# Substitutions in a nanobody against a DUF1801 domain-containing protein

The starting design is a nanobody modelled against a largely helical face of its target, a DUF1801 domain-containing protein. All structures and binding effects described here are predicted by computation, not measured in a laboratory.

Target sequence: MAMKSVPATIEDYLNPLPDLVRMRMQQVAHTILEVCPEAQPTIQYGMPTFIWKGKVLIHYAAYKKHLGIYPVPTSGTDLVDLFKGYKTSGKGTIQFPLAENLPVELLREIIRYRMDLIQSKSNS

Starting nanobody: QVQLQESGGGLVQPGGSLRLSCAASGTLSSILFIGWYRQAPGKERELVASIDSGGIPFYAESVEGRFTISRDNVKNTLYLQMNSLKPEDTAMYYCRDLYGPSWGQGTQVTVSS

The two are predicted to dock like this:
């Protein structure tokens, strides 16, 4: 379910969602904060977003039958091999079906990859 | 903004139990997503448990099955029941609105063999 209005906060985005969808979105947020405790919540492009070190760590959004997670790599890392079995856009999005349990370990690896990328750019 | 104050830390032997409390100055039920973080010496803070306003809990893998988060909206208190404690659970524990900006003083848990 895509949001039609621009929510001001993650809470505003989540409140109208069906219970199952809201629970999955909260599980994503828990996983992000487990791996990256200093990440800061916001809304960008009408969707929940966590910022770390001034950069986008992860956008995540609820759709009719899946959650969308981005940005994710499209090539150049072994992480992409773990995307088998999930739909990807080829432009840095991955879909986690609501009909299945959230792949928490894969999500942790995506977050770690994003943190490494952000850290390497700040060092240069 | 609802202010949160941690308590209930202490010294406990491995295998023991401890219950942490987090008192809210305002209405706890207005906090959509609240949880417990911990920070061990020399390590970064980590989220160990969280609970949404509907009572759905989430746990870090390292504590699942041993820790139970709960909220009591009548007493305006968040709890963390910690069972089967291990030395690696030694840390300063903080309760926090997961979407909020601030950190409290925390409460120390020490599991000593």
């Amino acid at each position: 379910m895509a949001m039609k209005s621009v929510p001001a906060t993650i809470e505003d985005y989540l409140n109208p969602l069906p219970d199952l969808v809201r629970m999955r979105m909260q599980q994503v947020a828990h996983t992000i904060l487990e791996v990256c405790p200093e990440a800061q919540p916001t809304i960008q492009y009408g969707m929940p977003t966590f910022i770390w070190k001034g950069k986008v760590l992860i956008h995540y959004a609820a759709y009719k039958k899946h959650l969308g997670i981005y940005p994710v790599p499209t090539s150049g890392t072994d992480l992409v091999d773990l995307f088998k079995g999930y739909k990807t856009s080829g432009k840095g999005t991955i879909q986690f079906p609501l009909a299945e349990n959230l792949p928490v370990e894969l999500l942790r690896e995506i977050i770690r990859y994003r943190m490494d990328l952000i850290q390497s750019k700040s060092n240069s | 903004q609802v202010q949160l104050q941690e308590s209930g830390g202490g010294l406990v032997q491995p295998g023991g139990s401890l219950r942490l409390s987090c008192a809210a100055s305002g209405t706890l039920s207005s906090i959509l997503f609240i949880g417990w973080y911990r920070q061990a010496p020399g390590k970064e803070r980590e989220l160990v448990a969280s609970i949404d306003s509907g009572g759905i809990p989430f746990y870090a893998e390292s504590v699942e099955g041993r820790f139970t988060i709960s909220r009591d909206n009548v007493k305006n208190t968040l709890y963390l029941q910690m069972n089967s404690l291990k030395p690696e659970d030694t840390a300063m524990y903080y309760c926090r609105d997961l979407y909020g900006p601030s950190w409290g003083q925390g409460t120390q848990v020490t599991v000593s063999s």

Numbering is sequential along each chain and follows no antibody scheme. The binder's Phe33 (CDR1) and Phe58 (CDR2) lie against the target helix bearing Gln26 and His30, and binder Ser50 hydrogen-bonds to that histidine. In CDR3, Tyr99 rests on target Ile10, Glu11 and Pro41 and hydrogen-bonds to Gln26. From the framework, Tyr37 meets target Pro37, Leu47 covers target His30 and Leu33, and Arg45 forms a salt bridge with target Glu38. All substitutions are in the binder, and each mutant is built from and compared with the incumbent, the best design so far.

## p.Gly54Asp, p.Phe58Tyr and p.Tyr99Phe

What happens when CDR2 gains an acid and a hydroxyl while CDR3 loses a hydroxyl?

Predicted binding is reduced, and the starting design stays. Gly54 has no lasting target contact, whereas both rings are in the interface, and Phe99 cannot make tyrosine's side-chain hydrogen bond to target Gln26. The mutant cannot be placed reliably, so the cause remains open.

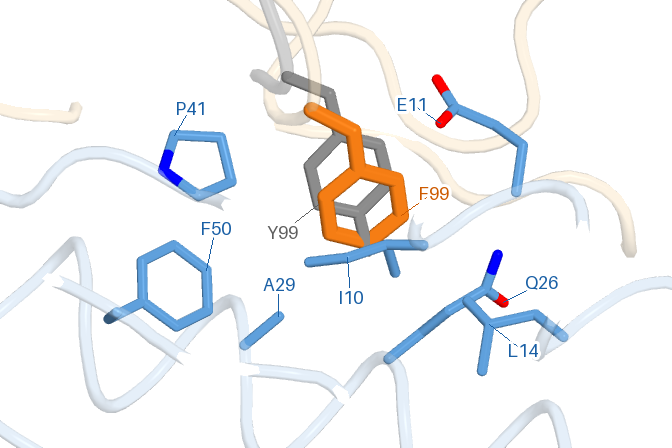
Close-up of p.Tyr99Phe, with the old side chain gray, the new one orange, and target residues including Ile10, Glu11, Gln26 and Pro41 blue. In every panel, a dashed line is a polar contact in that particular model; a bond that most other predictions lack is treated as absent in the text.

## p.Phe58Leu

How does leucine compare with phenylalanine at this CDR2 position?

It is predicted to destabilize the complex and is dropped. Phe58 spreads across target Met23, Gln26, Gln27 and His30. No dependable model of the mutant complex emerges, but a smaller, branched side chain plausibly covers this stretch of helix less well than a flat ring.

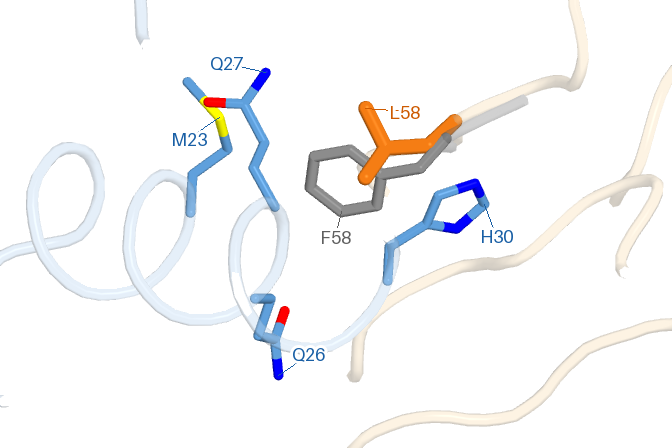
The p.Phe58Leu substitution beside target Met23, Gln26, Gln27 and His30.

## p.Pro101Thr

What follows from replacing the CDR3 proline with threonine?

Predicted binding is improved, making this mutant the incumbent. Pro101 has no consistent target contact, and Thr101 only grazes target Gln40, but binder Tyr99 gains contact with target Ala29. Removing proline's backbone constraint may let the loop settle more closely.

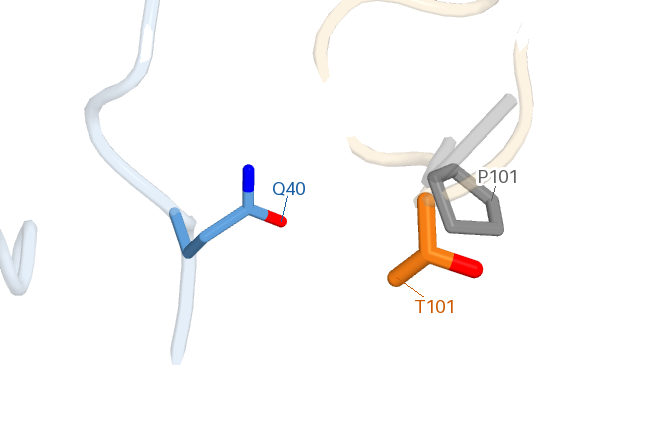
The p.Pro101Thr substitution near target Gln40.

## p.Ser29Ala, p.Ile56Thr and p.Gly100Lys

How does the design respond to one substitution in each CDR?

The combination is predicted to stabilize the complex, and all three are carried forward. Position 29 stays off the target, and Thr56 lies on target Met23 as isoleucine does. Where Gly100 merely brushes target Gln40, Lys100 forms a salt bridge with target Glu11. That charge may offset repulsion between Glu11 and binder Asp97, although its contribution is not isolated. Binder Leu32 also gains a backbone hydrogen bond to target Gln26, while Tyr99 loses contact with target Pro41.

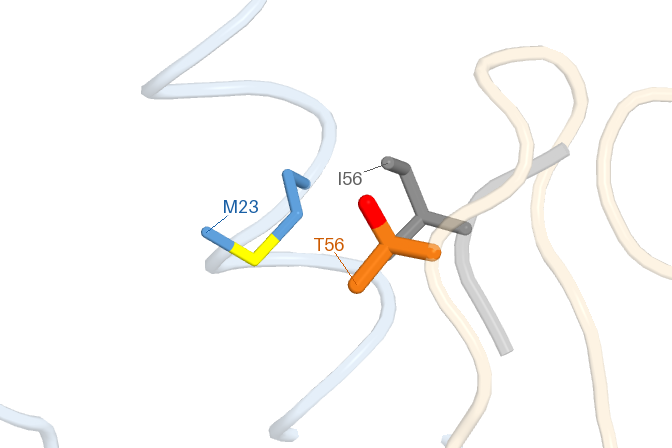
The p.Ile56Thr substitution beside target Met23.

## p.Ser50Val, p.Tyr59Asn and p.Lys100Arg

What do two CDR2 changes do alongside a different basic residue in CDR3?

They are predicted to be severely damaging and are discarded. Valine lacks the hydroxyl with which Ser50 can bond to target His30, a residue Tyr59 only skims. Arginine keeps the charge that pairs with target Glu11. This makes position 50 a reasonable suspect, but the mutant has no trustworthy pose to check.

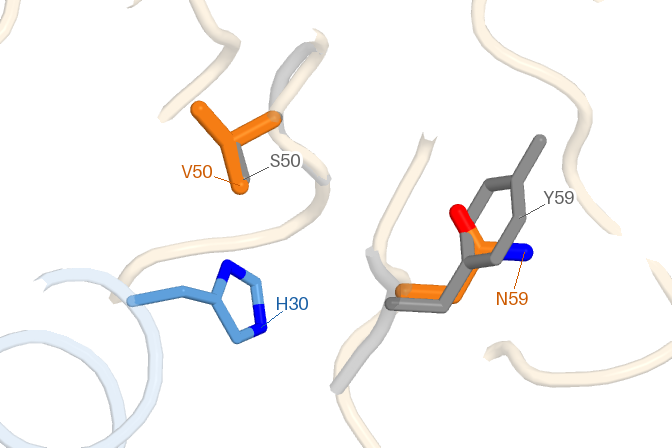
The p.Ser50Val and p.Tyr59Asn substitutions near target His30, with the mutant laid onto the incumbent's pose.

## p.Phe58Trp, p.Asp97Glu and p.Tyr99Asp

What comes of a larger CDR2 ring combined with two acidic replacements in CDR3?

Predicted binding is greatly reduced, and the incumbent stands. Tyr99 now lies against target Ile10, Glu11, Leu14, Gln26 and Ala29. Aspartate would remove that ring and add negative charge near Glu11, while binder Glu97 retains an existing like charge and Trp58 may crowd the helix. These are inferences, since the mutant's placement is uncertain.

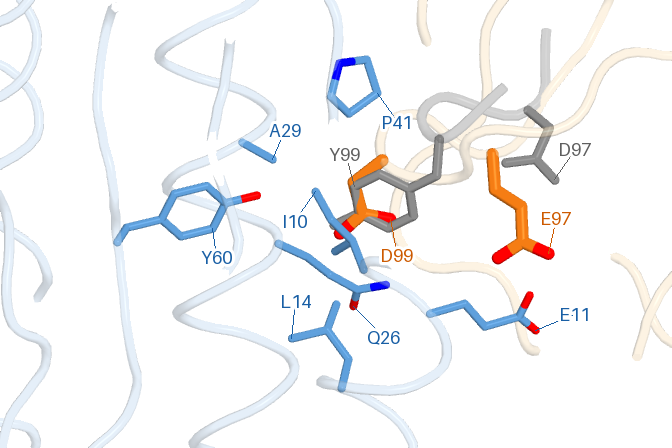
The p.Tyr99Asp and p.Asp97Glu substitutions with target residues including Ile10, Glu11, Leu14 and Gln26.

## p.Ser53Ala, p.Phe58Leu and p.Tyr99Lys

What if position 99 turns positive and two CDR2 side chains shrink?

This mutant is predicted to destabilize the complex strongly and is set aside. Ser53 makes only a glancing contact with target Arg22, so losing both aromatic rings is the likelier cause. Lysine could in principle pair with target Glu11, but no convincing bound arrangement appears.

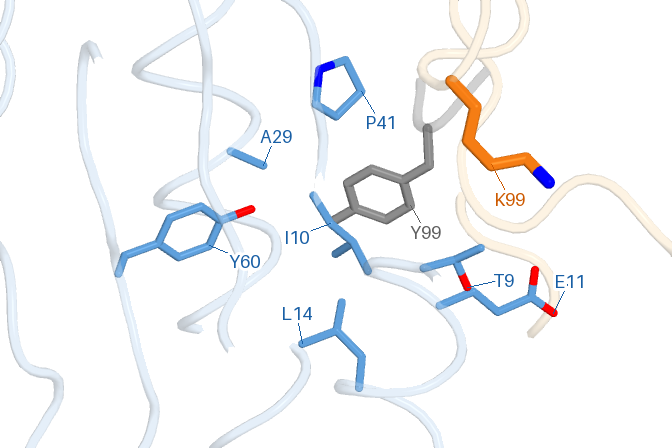
The p.Tyr99Lys substitution among target residues including Ile10, Glu11, Leu14 and Ala29.

## p.Leu32Thr

How does a shorter, polar side chain fare in CDR1?

The substitution is predicted to be damaging, so leucine stays. Leu32 contacts target Glu11 and Leu14, and its backbone bonds to Gln26. Thr32 keeps only the Glu11 contact. Binder Tyr37 recovers a lapsed contact with target Pro37, apparently too little to make up for leucine's hydrophobic reach and the lost bond.

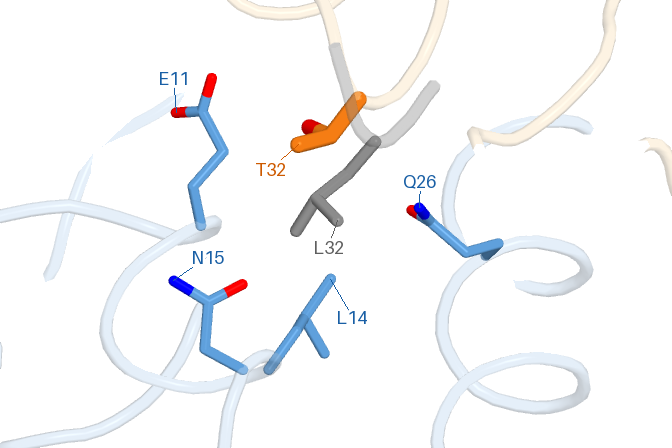
The p.Leu32Thr substitution with target Glu11, Leu14, Asn15 and Gln26.

## p.Tyr99Phe

What is the effect of removing only this CDR3 hydroxyl?

Predicted binding is reduced, and tyrosine is retained. Phe99 still meets target Ile10, Glu11, Leu14 and Ala29 but no longer reaches Gln26. The ring seems to serve the hydrophobic patch, while the hydroxyl extends to its polar edge.

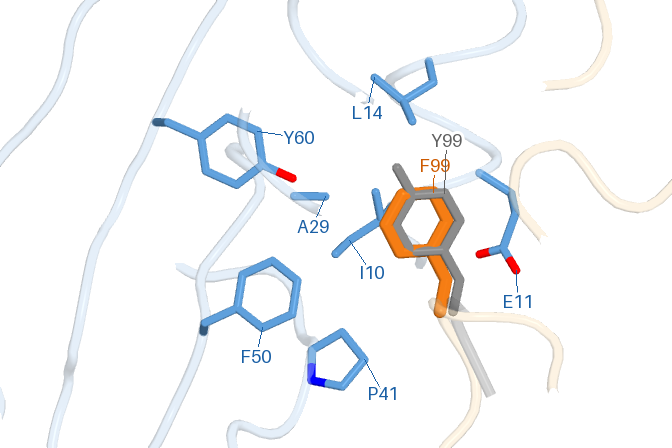
The p.Tyr99Phe substitution among target residues including Ile10, Glu11, Leu14 and Ala29.

## p.Thr101Gln

What does a longer polar side chain do at this CDR3 site?

It is predicted to be tolerated, with no clear gain, and the incumbent remains. Thr101 lightly touches target Gln40 and Pro41, whereas Gln101 rests more fully on Gln40 alone. Closer contact with that one polar residue appears to add little.

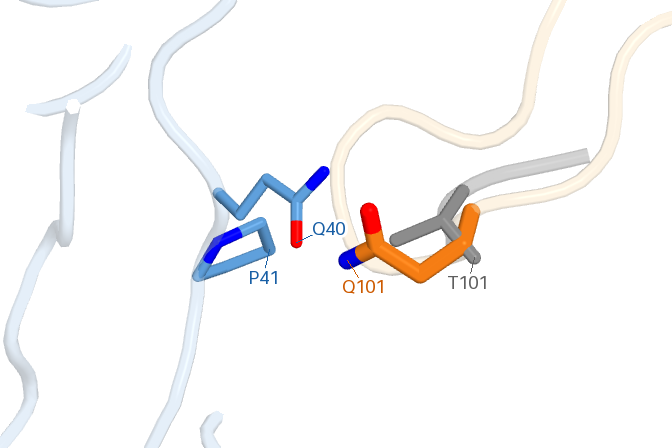
The p.Thr101Gln substitution beside target Gln40 and Pro41.

## p.Phe33His, p.Asp52Ser and p.Thr56Ile

How does histidine in CDR1 combine with serine and a restored isoleucine in CDR2?

Predicted binding is essentially unchanged, and none is adopted. His33 keeps phenylalanine's contact with target Gln26 but loses Ala29 and His30. Ser52 scarcely reaches Gln26, against which Asp52 rests, and position 56 stays on target Met23. The framework may compensate, as Tyr37 and Arg45 regain target Pro37 and Glu38, respectively.

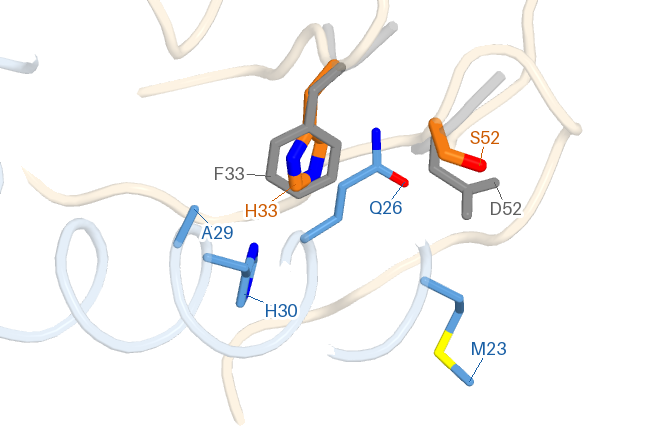
The p.Phe33His and p.Asp52Ser substitutions with target Met23, Gln26, Ala29 and His30.

## p.Phe33Leu, p.Asp52Asn and p.Thr101Leu

What results from leucines in CDR1 and CDR3 with an amide in CDR2?

The set is predicted to be advantageous and gives the new incumbent. Binder Leu33 keeps only target Gln26 among phenylalanine's partners, and Asn52 adds a hydrogen bond to that glutamine. Leu101 packs against target Gln40 and Pro41, which threonine hardly reaches, and a nonpolar side chain should suit the proline ring. Binder Tyr37 and Leu47 also pick up target Pro37 and Glu34, respectively. This mutant alone cannot apportion the credit.

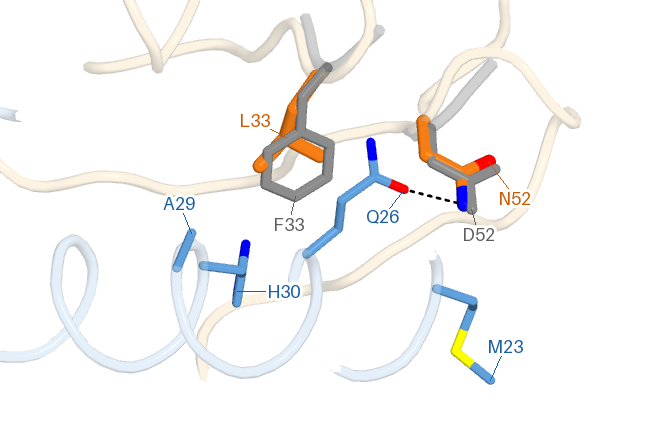
The p.Phe33Leu and p.Asp52Asn substitutions with target Met23, Gln26, Ala29 and His30.

## p.Leu33Asn, p.Tyr59Ile and p.Tyr99Ser

What happens with small polar residues in CDR1 and CDR3 and isoleucine in CDR2?

Predicted binding is sharply reduced, leaving the incumbent in place. Serine is probably too small to replace Tyr99 across target Ile10, Glu11, Leu14 and Ala29. Without a credible pose, however, effects on the contact of position 33 with target Gln26, or of position 59 with target His30, cannot be excluded.

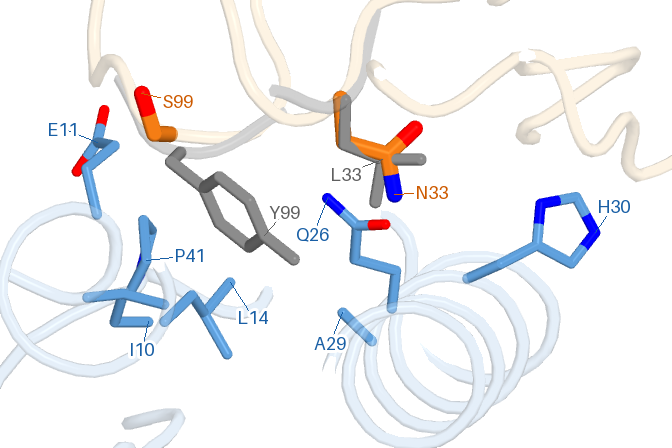
The p.Tyr99Ser and p.Leu33Asn substitutions laid onto the incumbent's pose, with target residues including Ile10, Leu14, Gln26 and Ala29.

## p.Phe58Tyr, p.Lys100Ser and p.Leu101Ser

How do three new hydroxyls across CDR2 and CDR3 affect the complex?

They are predicted to destabilize it markedly and are not kept. Tyr58 hydrogen-bonds to the backbone of target Met23 and stays on Gln27 and His30, but loses Gln26. Ser101 trades leucine's packing for a hydrogen bond to target Gln40. Ser100 forfeits the salt bridge to target Glu11, and binder Ala60 leaves target Glu34. The new hydrogen bonds, which compete with water, apparently do not repay these losses.

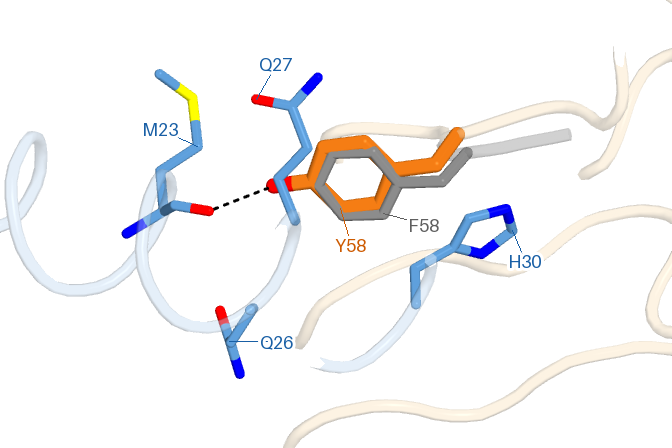
The p.Phe58Tyr substitution beside target Met23, Gln26, Gln27 and His30.

## p.Leu33Ile, p.Phe58Glu and p.Arg96Tyr

What follows from a leucine isomer in CDR1, an acid in CDR2 and another ring in CDR3?

The trio is predicted to be highly damaging and is rejected. Binder Leu33 contacts target Gln26, while Arg96 only skirts target Leu33, Pro37, Ala39 and Pro41. Putting a charge where Phe58 covers the helix is a likely cost, though the mutant's own contacts cannot be established.

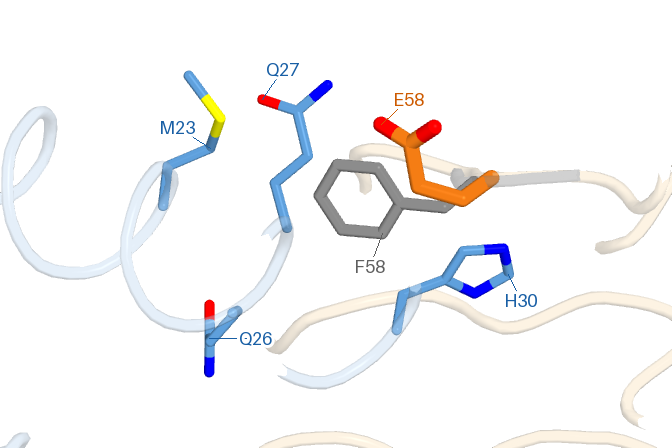
The p.Phe58Glu substitution laid onto the incumbent's pose, with target Met23, Gln26, Gln27 and His30.

## p.Asn52Asp

What does returning this CDR2 position to aspartate do?

Predicted binding is improved, and the mutant becomes the incumbent. Asp52 still rests against target Gln26 but gives up the hydrogen bond, while binder Tyr99 regains its own bond to that glutamine. Tyr37 loses target Pro37. Tyrosine may be the better partner for Gln26, although the contacts do not fully explain the gain. The reversion also suggests that the earlier improvement comes from one or both leucines at positions 33 and 101.

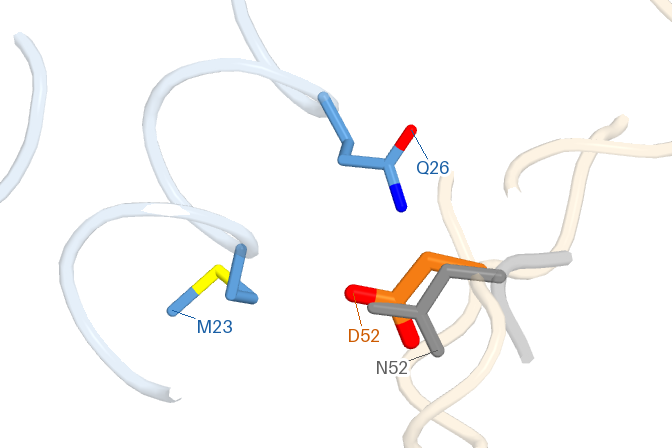
The p.Asn52Asp substitution near target Met23 and Gln26.

## The final design and what the target favors

The best design carries p.Ser29Ala, p.Phe33Leu, p.Ile56Thr, p.Gly100Lys and p.Pro101Leu. Its predicted binding is greatly improved over the start, and its interface is modelled with confidence.

Final nanobody: QVQLQESGGGLVQPGGSLRLSCAASGTLASILLIGWYRQAPGKERELVASIDSGGTPFYAESVEGRFTISRDNVKNTLYLQMNSLKPEDTAMYYCRDLYKLSWGQGTQVTVSS

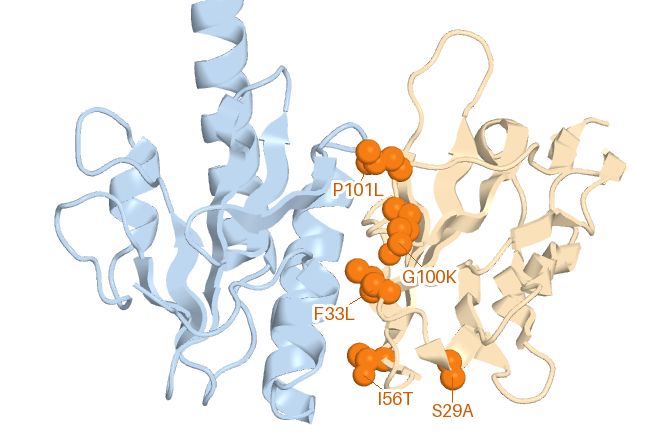
The whole final complex, with the target pale blue, the binder pale orange, and side chains that differ from the start as orange spheres.

The predictions favor two aromatic anchors on the binder: Phe58 across target Met23, Gln26, Gln27 and His30, and Tyr99 with its ring on target Ile10, Leu14 and Ala29 and its hydroxyl toward Gln26. They also favor Leu32 reaching target Leu14, and aspartate over asparagine at position 52. Single substitutions support each of these preferences.

With less certainty, because the evidence comes from combined substitutions, they favor Ser50 bonding to target His30, Lys100 pairing with target Glu11, and leucine at position 101 against target Gln40 and Pro41. Binder positions 33 and 56 appear more permissive.

The changes to avoid, by these predictions, are small or charged replacements for either anchor, a short polar residue at position 32, a return to proline at 101, and new hydrogen bonds bought at the expense of packing and the salt bridge.